A tryptophan sits on a helix of the S-layer homology domain-containing protein from Candidatus Microthrix sp., in a site built of helices and glycine-rich loops. Our binder is a nanobody, and both chains are numbered sequentially. Every structure here is a model, so every effect on binding is a prediction rather than a measurement.

Target: MHQPAAAGFTDVKDTDYFNTPVDWAKASGVTAGTSATTFSPAKTVSRAQMVTFLWAAAGSPEGFPAHGFSDVPAGAYYEEVLNWASPRITAGTAPGVFSPNDVVTRAQMAMFLWRC

Starting nanobody: QVQLVESGGGVVQPGRSLRLSCAASGSISSFFVMGWYRQAPGKQRELVASILVRGGLTNYADSVKGRFTISRDNSKNTMYLQMNSLKPEDTAVYYCYALGRDEDTDRPLVSEKYWGQGTQVTVSS

Here is the predicted structure of the unmutated complex.
């Protein structure tokens, strides 16, 4: 695995466990940070937002069978994303449950996107 | 209203090359990701290649890795697909695709999908 260029955010230290994932996310174009100089590693995003980033970065794949999650409203913006993600990335937080509004930190999101 | 217009398709012999272009009517910096899909008769449309507009991260279908190269030129608002070593199984209509980006939050906008009308690529002896 190659080393990404340093992102240079003032709120990310070389010793932070998420440093390399954040460098990668900026270099790849998955994220530009929350400002020119900040990443905001402790700021939260929803699980729905996190899988949407992954789906988009994968080329917005389509054509997958409907997801089986019971807690996803019809017409939710991320419904198509879950059709892709459920057979590949996530089984949800419990059988039949995705928990779209549960949160992760931006640091955790960077780790997740980088491993994929 | 964003429009995507493909060009560069044609009929070629196996082993030859083609370069597809996708011209956008506006700035491609407004997109999160652009890519190429293809559809052969009777098959589902499949992702061929994609590129993140801001940083240039690419993805390729396994069937085209090493033969196809996706790129973009932000100054010309154009995306390209260089297709080398073409095979008969590459025969399909190729569609340019883009997904919108929220300027304020930098998030991909699932509801802002844009498709070109397609260009035919035929690889035959």
């Amino acid at each position: 695995m190659h080393q990404p260029a340093a992102a240079g955010f003032t709120d990310v230290k070389d010793t932070d466990y998420f440093n390399t994932p954040v460098d990668w996310a900026k270099a790849s174009g998955v994220t530009a940070g929350t400002s020119a100089t900040t990443f905001s590693p402790a700021k939260t995003v929803s699980r729905a937002q996190m899988v949407t980033f992954l789906w988009a970065a994968a080329g917005s794949p389509e054509g997958f069978p409907a997801h089986g999650f019971s807690d996803v409203p019809a017409g939710a913006y991320y419904e198509e994303v879950l059709n892709w993600a459920s057979p590949r990335i996530t089984a949800g937080t419990a059988p039949g449950v995705f928990s779209p509004n549960d949160v992760v930190t931006r640091a955790q999101m960077a780790m997740f996107l980088w491993r994929c | 209203q964003v429009q995507l217009v493909e060009s560069g398709g044609g009929v070629v012999q196996p082993g030859r090359s083609l370069r597809l272009s996708c011209a956008a009517s506006g700035s491609i910096s407004s997109f999160f990701v652009m890519g190429w899909y293809r559809q052969a008769p009777g098959k589902q449309r499949e992702l061929v290649a994609s590129i993140l507009v801001r940083g240039g991260l690419t993805n390729y279908a396994d069937s085209v890795k090493g033969r196809f190269t996706i790129s973009r030129d932000n100054s010309k608002n154009t995306m390209y697909l260089q297709m080398n070593s073409l095979k008969p199984e590459d025969t399909a209509v190729y569609y340019c695709y883009a997904l919108g980006r929220d300027e304020d939050t930098d998030r991909p906008l699932v509801s802002e999908k844009y498709w070109g009308q397609g260009t035919q690529v035929t690889v035959s002896s």

That tryptophan is W55. The binder's CDR3 lies against it and nearby target F53, while CDR2 meets the target around S28.

## Positions 52, 57, 97 and 106

Binder L52 touches target V30 and A57, L57 pairs backbones with target S28, Y97 hydrogen-bonds to target S60, and D106 to target A32's backbone. Does changing L to I at position 52, L to R at 57, Y to N at 97 and D to L at 106 compromise predicted binding?

Yes, it does. R57 rests on target W24 and S28, but the hydrogen bonds from 57, 97 and 106 vanish, probably outweighing a new salt bridge from binder K113 to target E62.

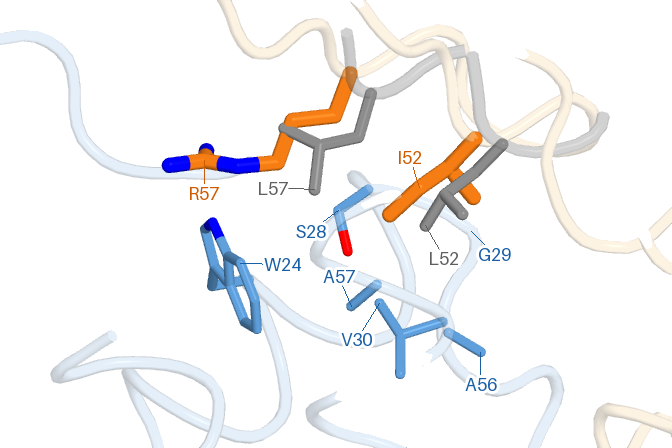
L to I at 52 and L to R at 57 near target W24, S28 and A57, with old side chains gray, new ones orange and target residues blue. Only one of the repeated predictions is pictured each time, with dashes for its possible hydrogen bonds; only those that persist from model to model count as bonds in the text.

## Positions 32 and 55

Binder F32 lies against target F53 and A56, while G55 grazes target residues 27 to 29. What would you expect from F to W at position 32 with G to Q at 55?

Probably far weaker binding, as the model finds no reliable placement. Both edits add bulk, so either may crowd the interface.

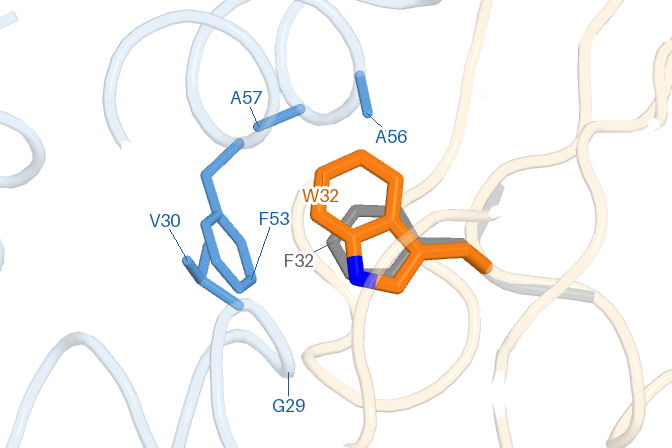
F to W at 32, overlaid on the earlier pose near target V30, F53 and A56.

## Positions 107 and 111

Binder R107 touches target Q49 and F53, and S111 has no lasting partner. True or false: R to E at position 107 with S to R at 111 strengthens predicted binding.

True, and both edits carry forward. E107 hydrogen-bonds to target Q49, while R111 lies on target Y77 and bonds to target G75's backbone. Arginine's reach plausibly extends the interface, though neither edit is tested alone.

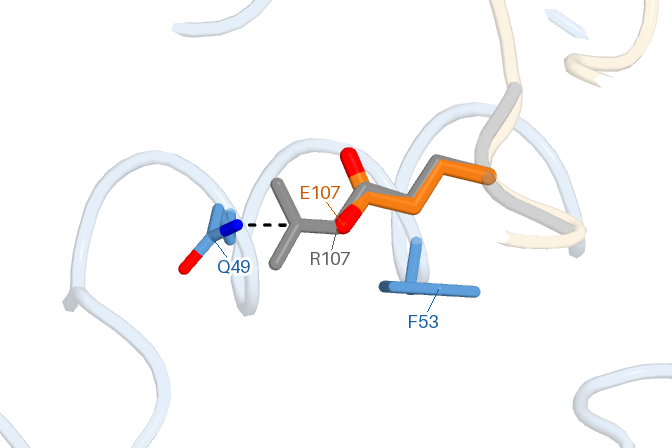
R to E at 107 beside target Q49 and F53.

## Position 108

Binder P108 nestles against target T52, F53 and A56. Could P to F at position 108 cost the binder some grip?

Yes, the predicted grip loosens drastically, leaving no convincing pose. Phenylalanine may fit poorly against this helix, and it lacks proline's restraint on the loop.

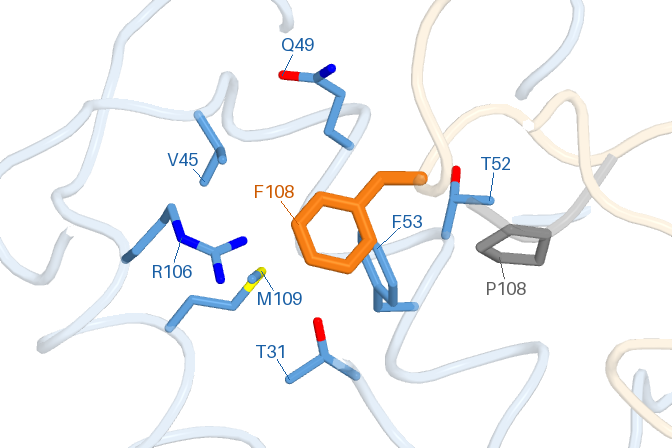
P to F at 108, overlaid on the earlier pose near target T52 and F53.

## Positions 52, 54, 55 and 110

Binder L52, R54 and G55 all meet target G29, the glycine only faintly, and V110 touches target W55, Y77 and V81. Take L to I at position 52, R to T at 54, G to R at 55 and V to T at 110. Does that help or hurt?

It hurts predicted binding badly. R55 and T110 bond to the backbones of target V30 and Y77 respectively, but T54 makes no stable contact, and framework hydrogen bonds disappear. The altered CDR2 may seat the binder less well.

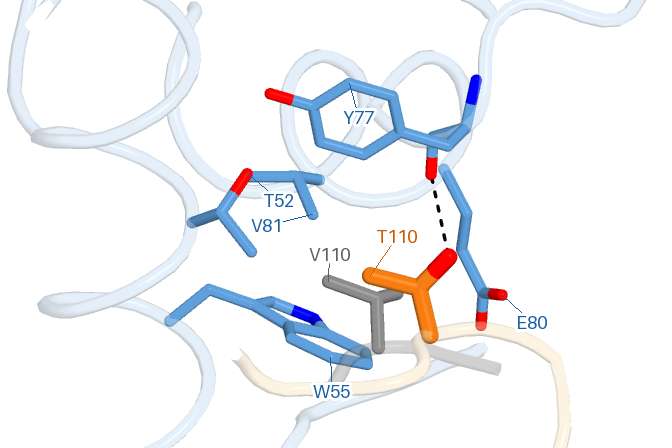
V to T at 110 among target W55, Y77 and V81.

## Positions 32, 33, 57 and 99

Binder F32 touches target V30, F53 and A56, V33 brushes target A56, L57 pairs with target S28, and L99 leans on target W55. Does changing F to L at position 32, V to I at 33, and L to F at both 57 and 99 compromise binding?

Yes, the model favors the best design so far. The binder shifts, and 32, 57 and 99 lose steady contact. Greasy side chains alone seem insufficient without matching shapes.

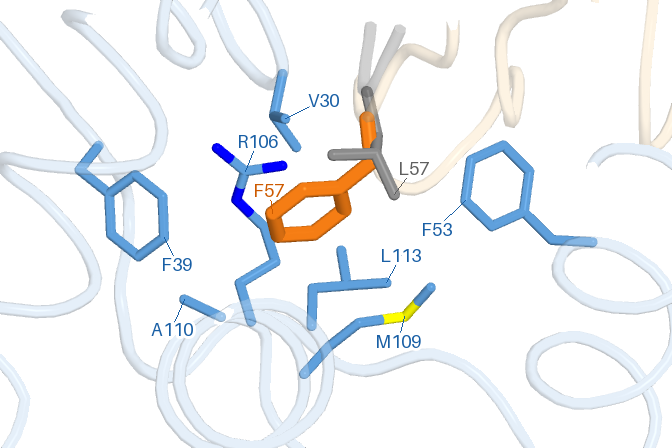
L to F at 57, with the old binder overlaid on the new pose near target V30, F39 and F53.

## Positions 59 and 111

Binder N59 and R111 hydrogen-bond to the backbones of target A57 and G75 respectively. What should N to L at position 59 with R to W at 111 do to binding, if anything?

Probably weaken it. L59 touches target A58 and W111 lies on target Y77, but both hydrogen bonds go, as does binder R45's salt bridge to target E62. Packing apparently cannot replace them.

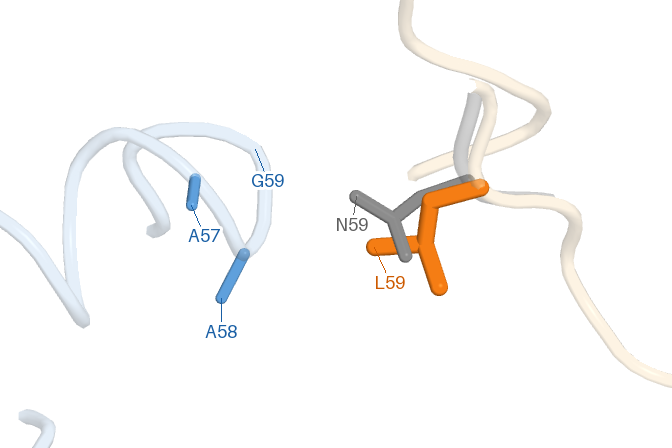
N to L at 59 beside target A57, A58 and G59.

## Position 52

Binder L52 covers target G29, V30 and A57. True or false: L to V at position 52 strengthens binding.

False; predicted binding is essentially unchanged, and leucine stays. Valine still reaches target G29 and A57, suggesting that the V30 contact is dispensable.

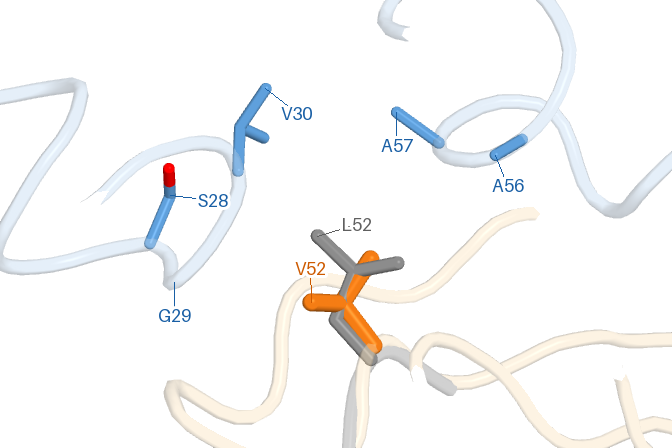
L to V at 52 near target G29, V30 and A57.

## Position 106

Binder D106 now only skims target T31, A32 and F53. Could D to N at position 106 loosen the grip?

No, the predicted grip is about the same, and aspartate stays. N106 rests on target A32, and the charge seems to matter little in this design.

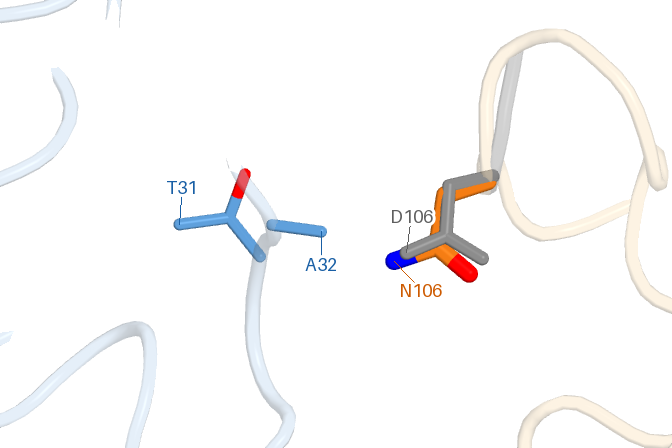
D to N at 106 beside target T31 and A32.

## Leucine at 108

Binder P108 still sits against target T52, F53 and A56. Does P to L at position 108 help or hurt?

It hurts greatly in the prediction, with no dependable pose. Leucine fares like phenylalanine, suggesting that proline's compact ring or rigidity matters beyond hydrophobicity.

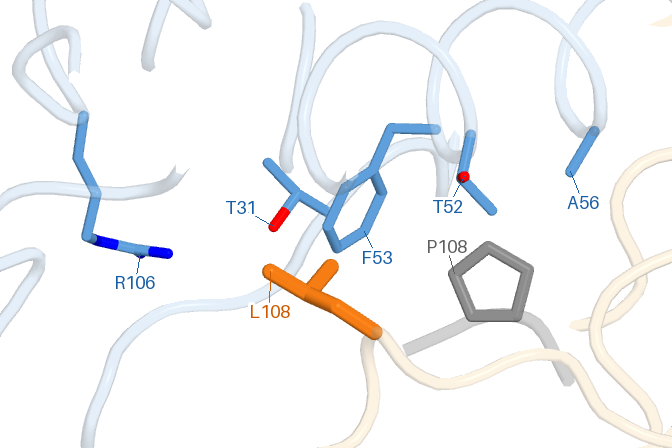
P to L at 108, overlaid on the earlier pose near target T52, F53 and A56.

## Positions 99 and 108

Binder L99 touches target W55, and P108 the same helix. Does L to V at position 99 with P to D at 108 compromise predicted binding?

Yes, severely, and the binder cannot be placed with confidence. Losing proline could suffice, and aspartate brings charge to a largely nonpolar patch. Valine's share is unknown.

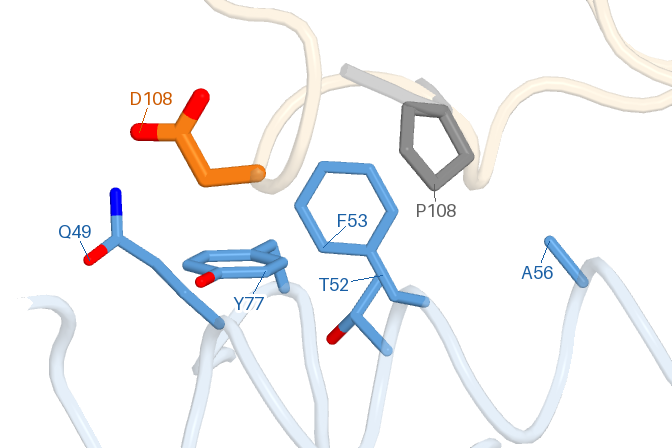
P to D at 108, overlaid on the earlier pose near target T52, F53 and A56.

## Position 56

Binder G56 makes only glancing contact with target S28. What would you expect from G to T at position 56?

Probably stronger binding, and the edit is kept. T56 pairs its backbone with target A27 and S28 and makes a further hydrogen bond to A27's backbone. Threonine likely steadies the loop while offering a hydroxyl.

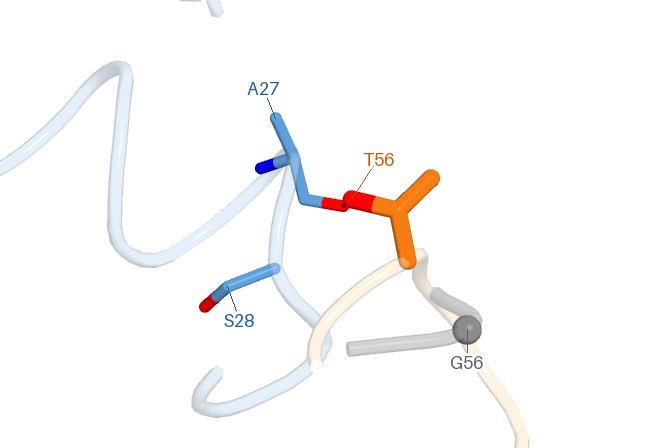
G to T at 56 beside target A27 and S28.

## Positions 57 and 99

Binder L57 touches target S28 and A57, and L99 touches target W55. True or false: L to F at position 57 with L to E at 99 strengthens binding.

False; predicted binding gets much weaker. F57 keeps the backbone pairing but loses its packing, and E99 leaves target W55 to bond with target S60. Both nonpolar losses probably contribute.

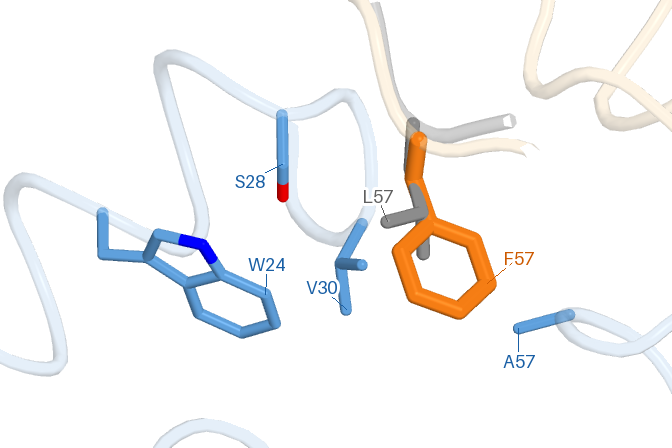
L to F at 57 near target W24, S28 and A57.

## Positions 55, 57, 59 and 111

Binder G55 skims target S28, while L57, N59 and R111 bond to the backbones of target S28, A57 and G75 respectively. Could G to S at position 55, L to Y at 57, N to W at 59 and R to S at 111 cost some grip?

Yes, the predicted grip loosens sharply, and no credible pose emerges. Several anchors change at once, so we cannot single out a cause.

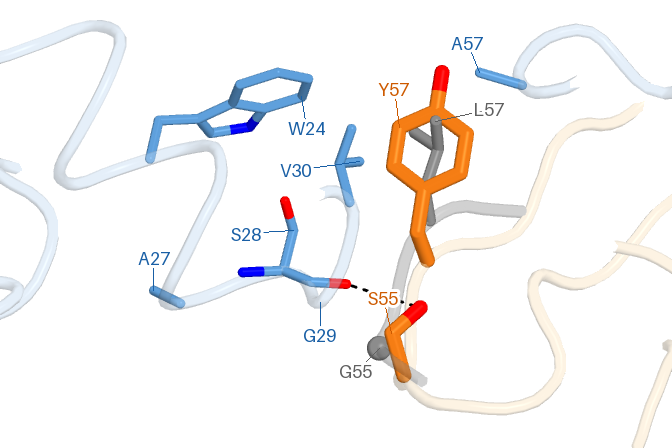
L to Y at 57 and G to S at 55, overlaid on the earlier pose near target A27, S28 and G29.

## Positions 32 and 106

Binder F32 touches target V30, F53 and A56, and D106 bonds to target A32's backbone. Does F to I at position 32 with D to Y at 106 help or hurt?

Neither, in the model, and they are not kept. I32 retains only target A56, while Y106 spreads over target G29, T31 and A32, bonding to G29's backbone. Gain and loss may cancel.

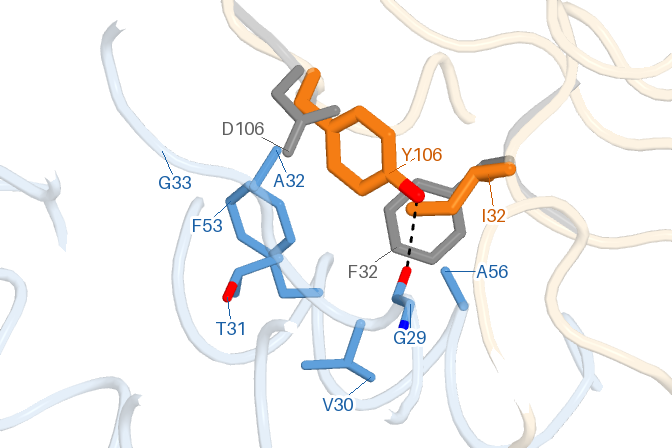
D to Y at 106 and F to I at 32 near target G29, A32, F53 and A56.

## Position 99

Binder L99 rests on target W55. Does L to D at position 99 compromise predicted binding?

Yes, heavily. Like glutamate earlier, aspartate abandons the tryptophan for a hydrogen bond to target S60. This lone edit suggests that an acid is a poor substitute for nonpolar cover here.

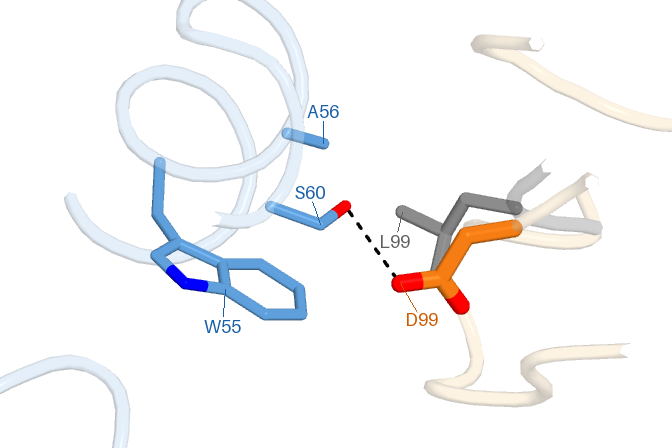
L to D at 99 near target W55, A56 and S60.

## Positions 57, 99, 110 and 111

Binder L57 touches target S28 and A57, L99 and V110 share target W55, and R111 holds target G75 and Y77. What would you expect from L to F at position 57, L to I at 99, V to S at 110 and R to A at 111?

Probably much weaker binding. F57 and I99 keep their partners, and S110 bonds to target Y77's backbone, but A111 loses touch. That loss is a likely contributor, although the contacts hardly explain so large a drop.

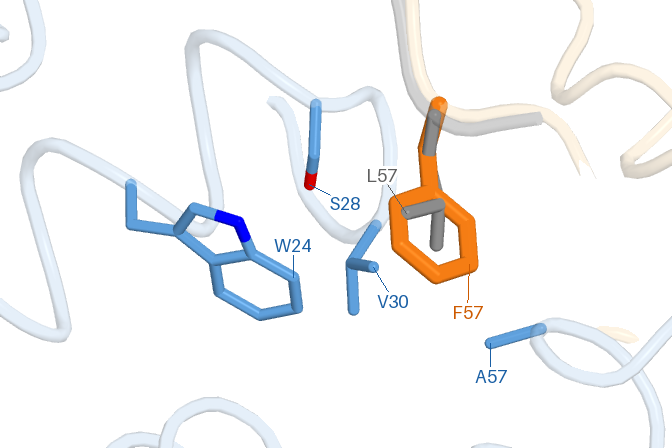
L to F at 57 near target W24, S28, V30 and A57.

## Positions 54, 100, 107 and 110

Binder R54 grazes target G29, G100 has no steady partner, E107 bonds to target Q49, and V110 touches target W55, Y77 and V81. True or false: R to N at position 54, G to R at 100, E to R at 107 and V to S at 110 together strengthen binding.

True, predicted binding improves, and all four are kept. R107 also bonds to target Q49, and S110 stays on target W55 while bonding to target Y77's backbone. N54 and R100 make little or no contact. The serine's bond may help, but it also appears in the previous design, so the contacts leave the cause open.

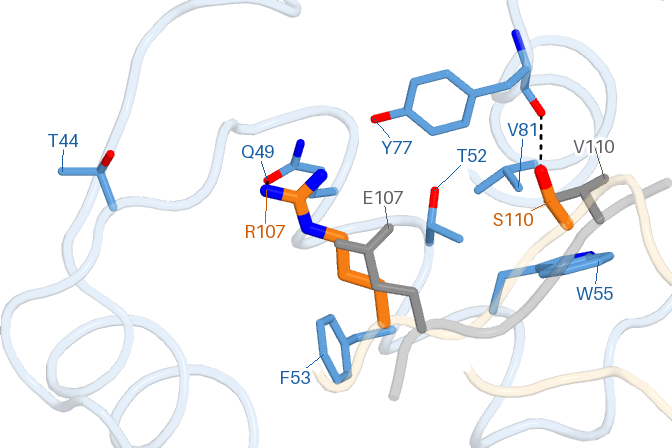
V to S at 110 and E to R at 107 near target Q49, W55 and Y77.

## What this target wants

That last design is the best overall, predicted to bind far better than the start, with a confidently modeled interface. It carries N54, T56, R100, S110 and R111.

Final nanobody: QVQLVESGGGVVQPGRSLRLSCAASGSISSFFVMGWYRQAPGKQRELVASILVNGTLTNYADSVKGRFTISRDNSKNTMYLQMNSLKPEDTAVYYCYALRRDEDTDRPLSREKYWGQGTQVTVSS

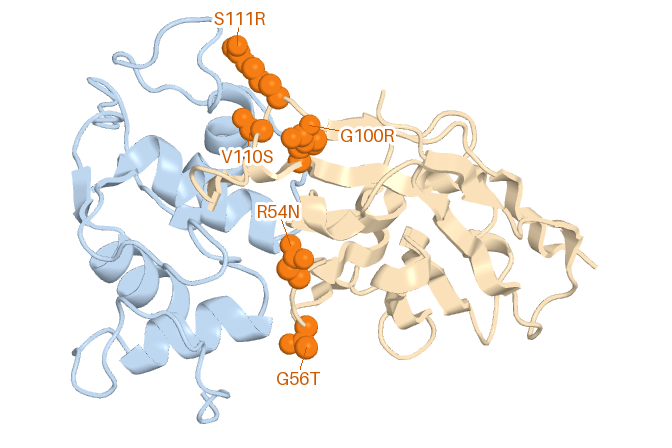
The final complex, target pale blue and binder pale orange, with side chains that differ from the start as orange spheres.

The predictions favor close nonpolar packing on the target's central helix: binder proline at 108 against target T52, F53 and A56, leucine at 99 on target W55, and phenylalanine at 32, though isoleucine passes there alongside tyrosine at 106.

Around that core, they favor hydrogen bonds to the target's backbone. Binder T56 and L57 pair with target A27 and S28, N59 bonds to target A57, and R111 and S110 reach target G75 and Y77. Binder R45 and K113 add salt bridges to target E62. There is more freedom at binder 52, which accepts valine, at 106, which accepts asparagine, and at 107, where either charge bonds to target Q49.

The predictions argue against replacing binder P108 or putting an acid at 99. Designs that replace binder G55, N59 or R111, or put an aromatic at 57, also fare worse, though always with other edits that could share the blame.